A binder for the PucR C-terminal helix-turn-helix domain-containing protein faced a mixed surface at this site. Helices studded with leucine, valine and alanine lay beside loops bearing charged side chains, so the chemical problem was to cover nonpolar groups closely without stranding polar ones away from water. All structures and binding effects described here were inferred by computation, and none was observed experimentally.

Target sequence: MLSDAASRFARYRRPTTSLAPDVDALLRAAASAALRDPDITEQCRRMLLPLAREDEERRSDLMATLRAYYACGARVDKTAERLFLHRNSVRYRLDRVVALLRLNIDAPQVMAAILFALAVADAV

Starting binder, a nanobody (VHH) of 125 residues: QVQLVESGGGVVQTGDSLMLSCTVSGHNFTIEIMGWFRQTPRKQREFVAAIILLLGLRIYGNSVKGRFTVSRDNAKNMVYLRMNSLKPEDTAVYFCAVFVTEETENNEPELKVYWGQGTQVTVSS

Predicted complex (target, then binder):
Amino acid sequence: MLSDAASRFARYRRPTTSLAPDVDALLRAAASAALRDPDITEQCRRMLLPLAREDEERRSDLMATLRAYYACGARVDKTAERLFLHRNSVRYRLDRVVALLRLNIDAPQVMAAILFALAVADAV
Amino acid sequence: QVQLVESGGGVVQTGDSLMLSCTVSGHNFTIEIMGWFRQTPRKQREFVAAIILLLGLRIYGNSVKGRFTVSRDNAKNMVYLRMNSLKPEDTAVYFCAVFVTEETENNEPELKVYWGQGTQVTVSS
Repeated sequence: MLSDAASRFARYRRPTTSLAPDVDALLRAAASAALRDPDITEQCRRMLLPLAREDEERRSDLMATLRAYYACGARVDKTAERLFLHRNSVRYRLDRVVALLRLNIDAPQVMAAILFALAVADAV
Repeated sequence: QVQLVESGGGVVQTGDSLMLSCTVSGHNFTIEIMGWFRQTPRKQREFVAAIILLLGLRIYGNSVKGRFTVSRDNAKNMVYLRMNSLKPEDTAVYFCAVFVTEETENNEPELKVYWGQGTQVTVSS
């Protein structure tokens, strides 16, 4: 459960669906613990490296788009609304993500693993 | 839909070992992460251990690393926490938690966390 002060503002509304607070809290706690293990952090970094490299080299927003996609419940229309893009632009970026990761980003087990890896990246 | 039941808690002496187990039951879900947290009355819930199933990673809180081992039984949706070299500061209510994907009526997967009711571990000095 959230602390007293944090919980007063934890439920502000967003224009799109976001991860439930319990999911976010579990991922953050596991990610914080994982930072002390270089093998785990390297595995997470390696998983995301194709996206990070592409974003750096081509000045693209693939990582941010994937974060928004999962925060919006894996819904292209909601993601487009949140990012102020046409849905075709979001679809193009997500197709690029799939091509680079070679993973089905809509598979639940992949989604959970990527969310964990993103939480590790955010905790640095 | 999903229920978690912890067992194996009790009162032990400093230096003893215990094994906690957590049984996960229900229908139409897939477990993605399994973990353990603990709480004392005056502190926030503390992360103890977790398994990230797709990655095969086992993660431990700093205060328990080297003493506790998390494991699972793949066939039975059970997770275990072996606690060795117990100290009085390990006294807490231990909760298991699972990060699951559930199938909804709309055929859209939904990500949820479920918590058990907790089991008390008390370590006497």

Residues were numbered sequentially along each chain, without an antibody numbering scheme. In the starting model, the binder's CDR1 lay against target Leu26, Pro108, Gln109 and Ala112, while CDR2 stretched from target Ala33 and Ile40 to Val110, Ala113 and Phe116. CDR3 met target Val23, Leu27, Arg75 and Met111, and the framework residues Phe37 and Phe47 covered the helix around target Ala29. At each step, a script made one or more swaps in the current lead, meaning the best design up to that point.

Once I59T was introduced in the first step, the predicted interaction with the target weakened sharply. Ile59 in CDR2 had rested on target Ala33, Ala34 and Phe116, whereas the threonine variant could not be placed on the target with confidence. Threonine keeps the branched shape but is smaller and carries a hydroxyl, which probably suited this nonpolar patch poorly. The starting design remained the current lead.

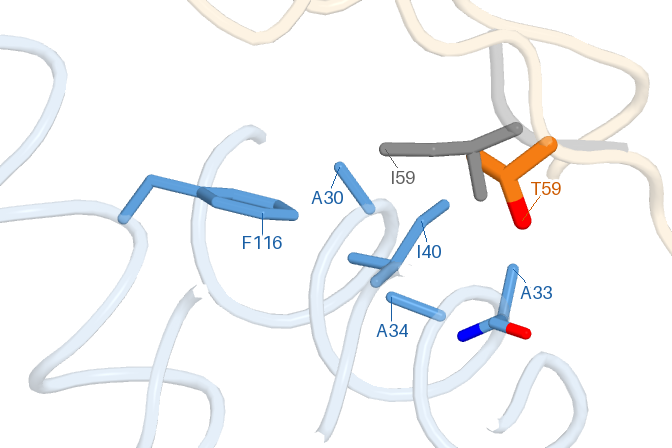
Close-up of I59T near target Ala33, Ala34 and Phe116, with the old side chain in gray, the new one in orange and target residues in blue. Dashes in these pictures mark polar contacts in a single prediction; the discussion ignores those that don't recur across predictions.

In simulations of the complex, the L54F variant was predicted to bind far more favorably than the current lead. In CDR2, Phe54 met the same target residues as Leu54 had, namely Gln109, Val110 and Ala113, and the binder's framework Lys65 gained a salt bridge to target Asp37. The broader ring may have covered the patch more fully, although the unchanged partners left the size of the gain partly unexplained. L54F was carried forward.

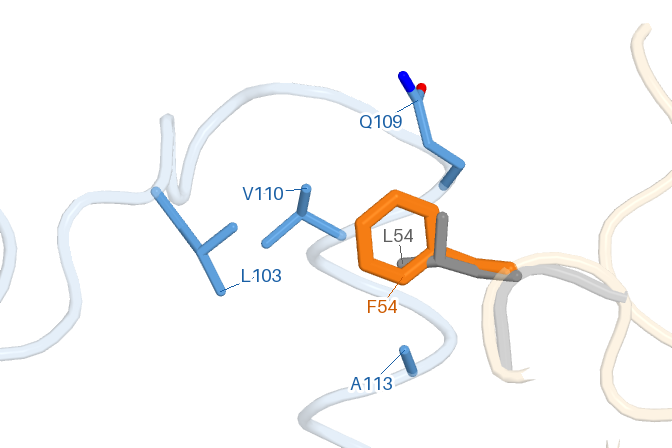
L54F beside target Leu103, Gln109, Val110 and Ala113.

Next to the current lead, the I59L/V113A variant was predicted to bind much worse. Binder Leu59 kept target Ala34 and Phe116 but traded Ala33 for Ala30 and Ile40. In CDR3, shortening Val113 to alanine preserved contact with target Asp22 and Val23 while giving up Leu26. Either the altered branching or the lost bulk could have loosened the fit, and the pair was discarded.

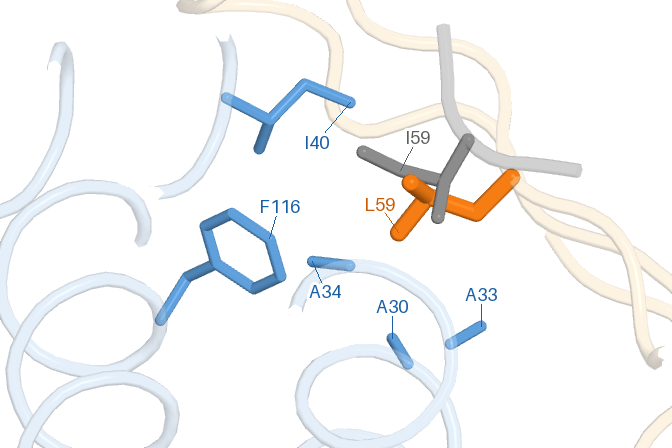
I59L among target Ala30, Ala33, Ala34, Ile40 and Phe116.

With I52Y/L57G in the sequence, the expected affinity was far lower. In CDR2, Ile52 had leaned on target Phe116, and Leu57 on target Ile40 and Gln43, but the variant yielded no reliable docked arrangement. Tyrosine may have crowded the interface, or glycine may have left a gap and slackened the loop. Neither swap was kept.

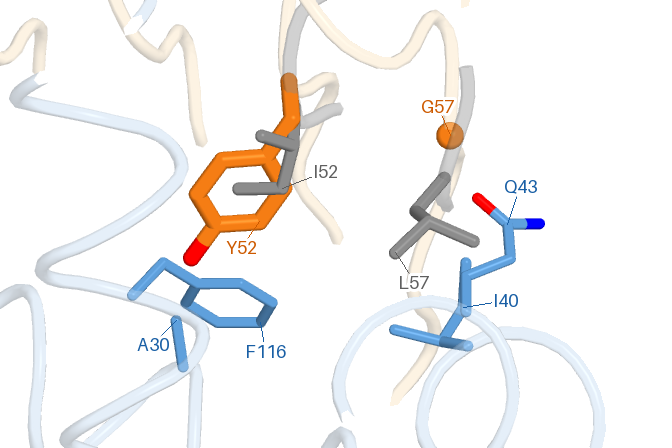
I52Y/L57G with target Ala30, Ile40, Gln43 and Phe116.

After R58K was introduced, the modelled interaction persisted essentially unaltered. Arginine and lysine at this CDR2 position each only grazed target Ile40. Exchanging one positive side chain for another at so marginal a contact apparently mattered little, and Arg58 stayed.

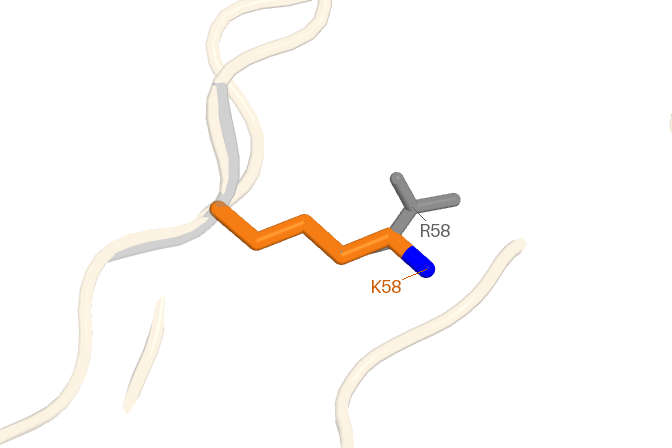
R58K, with the old binder laid onto the new pose and no target residue near enough to be drawn.

In simulations, the K112S variant was expected to bind about as favorably as the current lead. Lys112 in CDR3 had merely brushed target Val23, and serine made similarly faint contact with Val23, Arg11 and Tyr12. Neither the length nor the charge of lysine seemed important here, and the swap was not adopted.

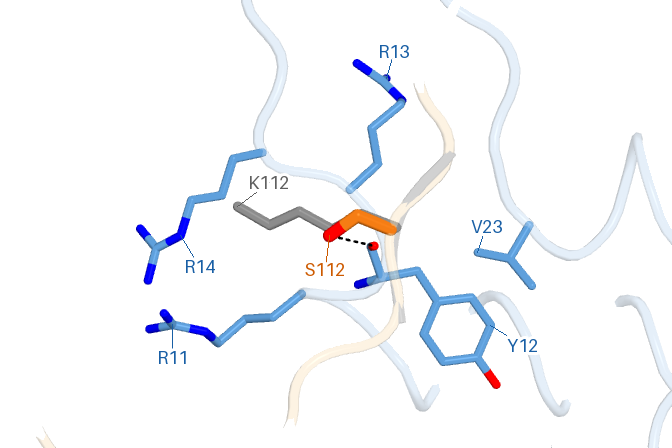
K112S near target Arg11, Tyr12 and Val23, with the old binder laid onto the new pose.

Compared with the current lead, the L111P variant was computed to bind far better. Leu111 in CDR3 had lain against target Met111, and proline kept that contact while adding target Val23. Its ring plausibly helped by reaching more of this nonpolar surface, and perhaps also by restricting the loop's backbone. L111P joined L54F in the current lead.

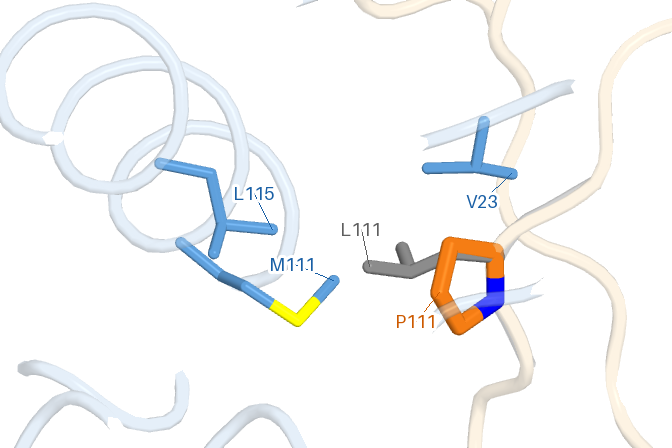
L111P beside target Val23, Met111 and Leu115.

Once E32L/A97I was in the sequence, predicted affinity was about unchanged. In CDR1, Leu32 met target Pro108, Gln109 and Ala112 just as glutamate had, while CDR3 position 97 still only skimmed target Leu26. Elsewhere, binder Ile59 gained target Ile40, but binder Ile33, Phe99 and Glu108 lost their packing on target Leu26, Leu27 and Arg75, respectively. The added hydrophobicity brought no evident net benefit, and the pair was set aside.

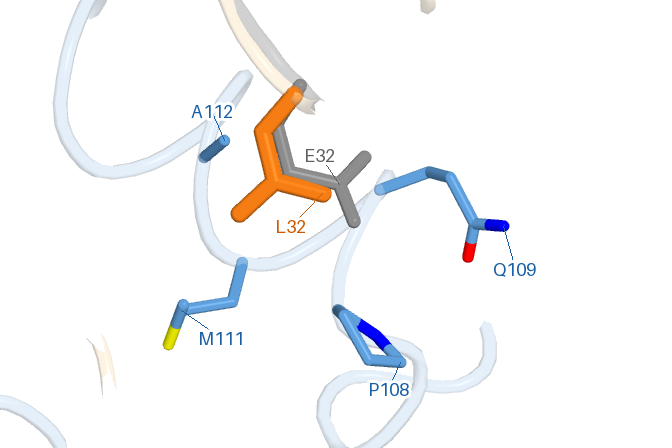
E32L with target Pro108, Gln109, Met111 and Ala112.

When F54R was introduced, the computed interaction weakened greatly. In the current lead, binder Phe54 nestled among target Leu103, Gln109, Val110 and Ala113, whereas no trustworthy pose emerged with arginine. A charged group would probably have had to shed water there without finding a compensating partner. Phe54 was retained.

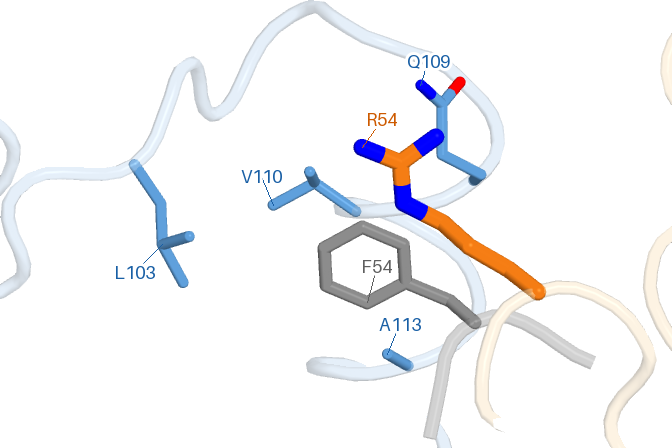
F54R near target Leu103, Gln109, Val110 and Ala113, with the variant laid onto the earlier design's pose.

In simulations, the F54M/L57Y variant was predicted to bind less favorably than the current lead. Binder Met54 held target Gln109 and Val110 but let go of Leu103 and Ala113. Binder Tyr57 kept target Ile40 and Gln43, added Phe116 and formed a hydrogen bond to Gln43, while the salt bridge from binder Lys65 to target Asp37 disappeared. Thinner coverage at position 54 may have outweighed the new contacts, but the swaps were not tested separately, and both were dropped.

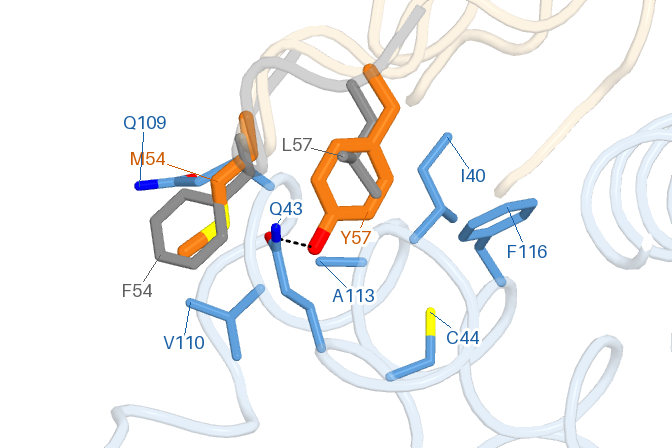
F54M/L57Y with target Ile40, Gln43, Gln109, Val110, Ala113 and Phe116.

Next to the current lead, the L55D variant was expected to bind much worse. Leu55 in CDR2 had covered target Ala113, and aspartate replaced that contact with a hydrogen bond to target Gln43. The bond presumably could not repay the loss of nonpolar packing and the cost of bringing a carboxylate into the interface. The swap was rejected.

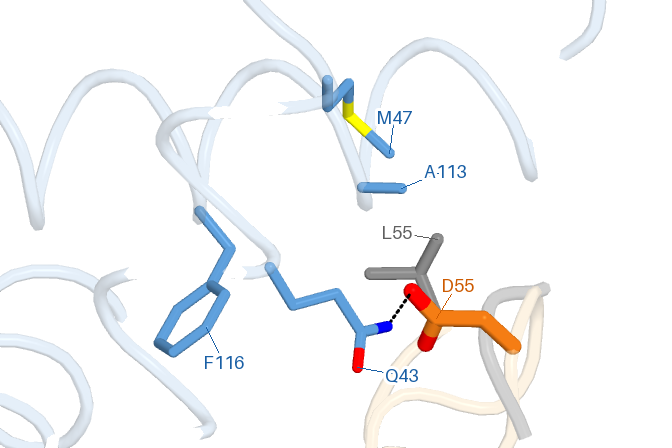
L55D among target Gln43, Met47, Ala113 and Phe116.

With R58W/T101W in the sequence, modelled affinity was lower. Binder Trp58 hardly reached target Ile40, much like arginine. In CDR3, Trp101 kept threonine's contact with target Pro108 and extended to Met111 and Leu115, while binder Pro111 lost its hold on target Met111. Binder Leu55 gained target Phe116 and a backbone hydrogen bond to Gln43. The indole at position 101 may have displaced its neighbor, but the contacts did not clearly explain the decline, and neither swap was kept.

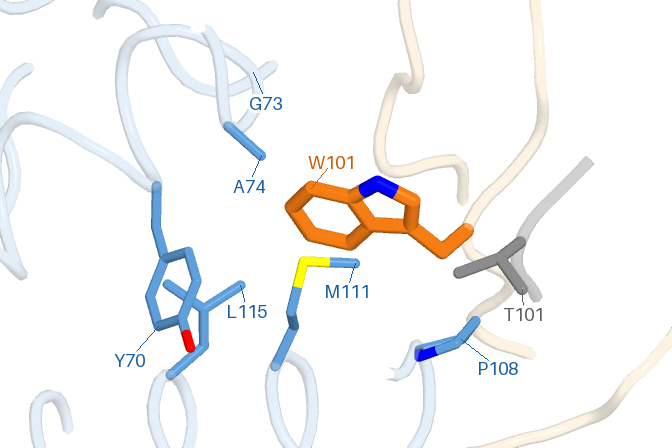
T101W near target Tyr70, Pro108, Met111 and Leu115.

Once L55K was introduced, the predicted interaction became much weaker. Binder Lys55 gave up leucine's packing on target Ala113 and found no stable partner, and nearby Leu57 came away from target Ile40 and Gln43. New contacts from binder Glu32 to the backbone of target Gln109, and from binder Ile59 to target Ile40, evidently did not compensate. Since charges of both signs had fared badly, position 55 appeared to need a nonpolar side chain, and leucine stayed.

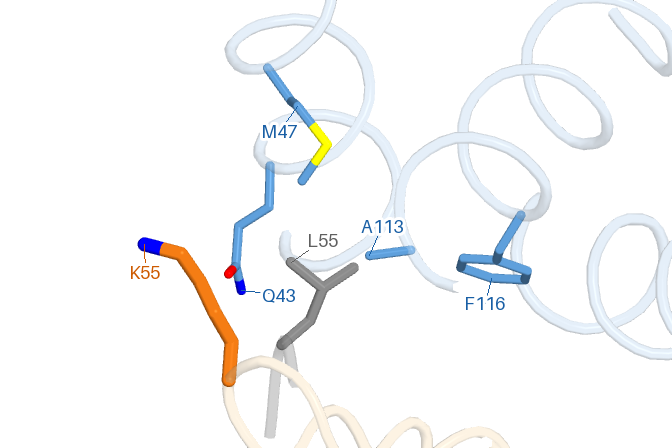
L55K beside target Gln43, Met47, Ala113 and Phe116.

Simulated in complex with the target, the E108G variant was computed to bind about as favorably as the current lead. Glu108 in CDR3 had packed against target Arg75 and formed a salt bridge with it, whereas glycine made no lasting contact. However, binder Asn107 picked up a hydrogen bond to Arg75, and binder Pro109 settled against target Pro108. The loop seemed able to make up for the missing ion pair, and the current lead stood.

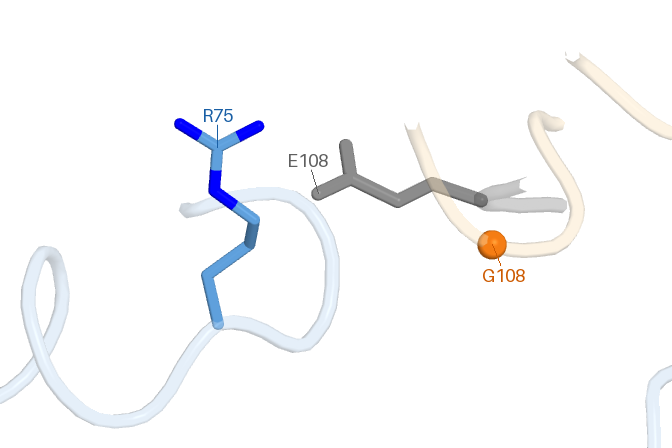
E108G and target Arg75.

Relative to the current lead, the E32S/P109L variant was predicted to bind better. In CDR1, Ser32 lost glutamate's contact with target Ala112, stayed against Gln109 and formed a hydrogen bond to the backbone of Pro108. Beside it, binder Thr30 reached target Pro108 and the backbone of binder Ile31 bonded to target Gln109, while binder Ile59 gained target Ile40. In CDR3, where Pro109 had made no persistent contact, leucine lay on target Ala74 and Asp106 and formed a backbone-to-backbone hydrogen bond with Gly73.

The small serine may have let CDR1 approach more closely, and replacing proline supplied a backbone NH able to donate a hydrogen bond. The credit could not be divided between the swaps, and both entered the current lead.

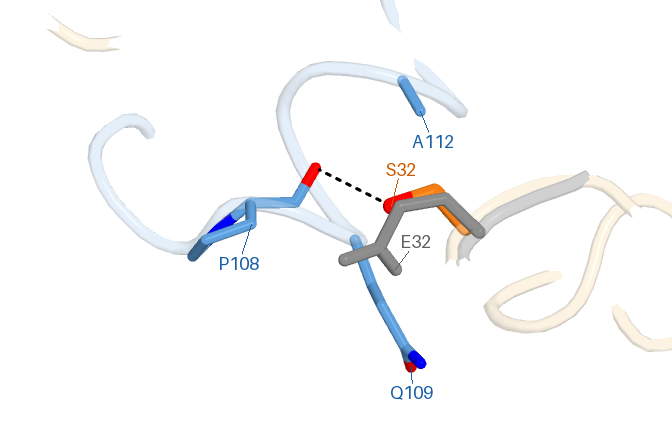
E32S with target Pro108, Gln109 and Ala112.

Once P111F was in the sequence, expected affinity was essentially unchanged. Binder Pro111 by now rested on target Val23, and phenylalanine spread from there to Leu19, Tyr70, Met111 and Leu115, while binder Thr101 lost target Met111. The wider coverage may have been offset by that loss or by giving up proline's rigidity. Either ring seemed acceptable, and proline was retained.

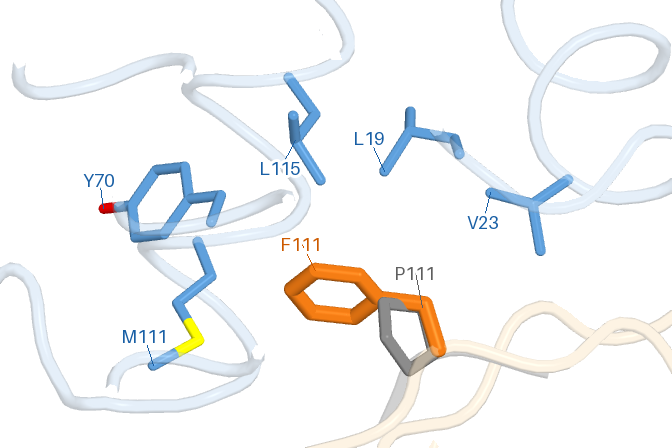
P111F among target Leu19, Val23, Tyr70, Met111 and Leu115.

After F99M was introduced, the computed interaction remained much as before. In CDR3, Met99 kept phenylalanine's contacts with target Val23 and Leu27 and exchanged Ala112 for Leu26, while binder Ile33 took over Ala112. Binder Thr101 and Glu108 parted from target Met111 and Gly73, respectively, and binder Asn106 lost its backbone hydrogen bond to target Arg75. A flexible nonpolar chain could apparently stand in for the ring, but the swap was not carried forward.

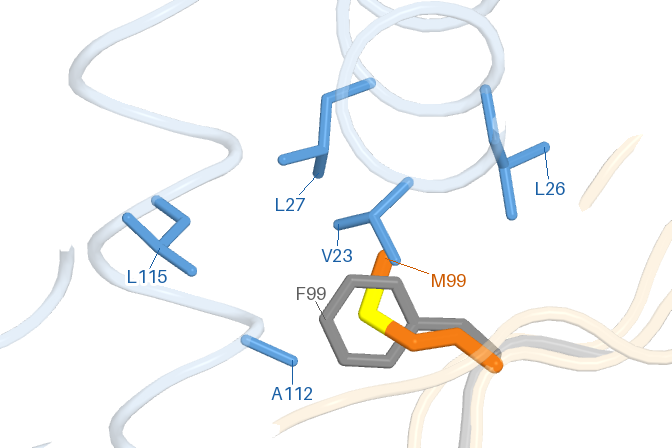
F99M with target Val23, Leu26, Leu27, Ala112 and Leu115.

In simulations, the N106Q/L109I variant was predicted to bind about as favorably as the current lead. In CDR3, Gln106 preserved asparagine's backbone hydrogen bond to target Arg75. Binder Ile109 likewise kept the backbone bond to target Gly73 and the contact with Ala74, while trading Asp106 for Met111. Bonds made through the main chain probably made these similar side chains interchangeable, and the pair was not adopted.

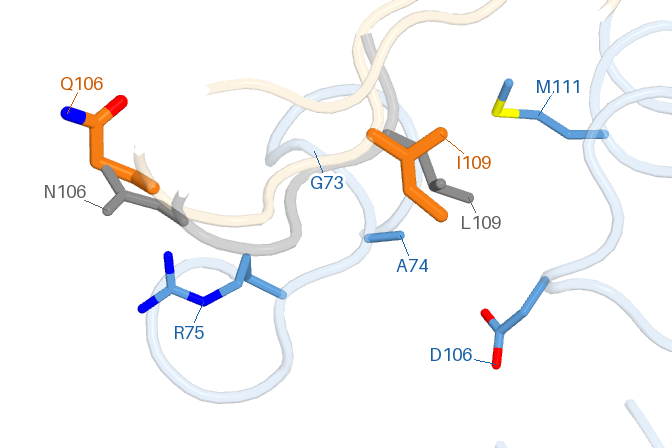
L109I/N106Q near target Gly73, Ala74, Arg75, Asp106 and Met111.

The best design overall was thus E32S/L54F/P109L/L111P. It was predicted to bind far better than the starting nanobody, through a confidently modelled interface.

Final sequence: QVQLVESGGGVVQTGDSLMLSCTVSGHNFTISIMGWFRQTPRKQREFVAAIILFLGLRIYGNSVKGRFTVSRDNAKNMVYLRMNSLKPEDTAVYFCAVFVTEETENNELEPKVYWGQGTQVTVSS

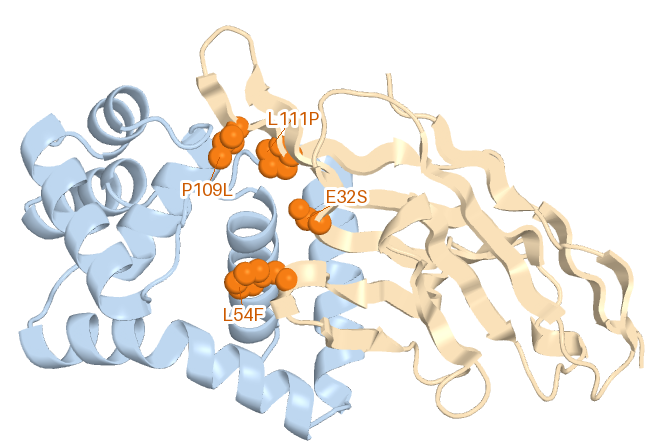
The whole final complex, with the target in pale blue, the binder in pale orange and side chains that differ from the start as orange spheres.

Taken together, the predictions favored a nonpolar CDR2 closely fitted to the target's helices. They preferred phenylalanine at binder position 54 against target Leu103, Gln109, Val110 and Ala113, leucine at 55 against Met47 and Ala113, and isoleucine at 59 against Ala33, Ala34, Ile40 and Phe116. Binder Ile52, Leu57 and Val113 also appeared worth keeping, although each was changed only alongside another swap. Framework Phe37 and Phe47 covered the helix around target Ala29 but were never varied.

In CDR3, the models favored proline or phenylalanine at position 111 against target Val23, and accepted phenylalanine or methionine at 99. They also favored Ser32, bonded to the backbone of target Pro108, in combination with leucine or isoleucine at binder position 109, whose backbone paired with target Gly73. Lysine at binder position 58, serine at 112 and glycine at 108 made little predicted difference. The predictions argued most strongly against arginine at 54, either charge at 55 and threonine at 59, and they did not reward large aromatic side chains simply for touching more of the target.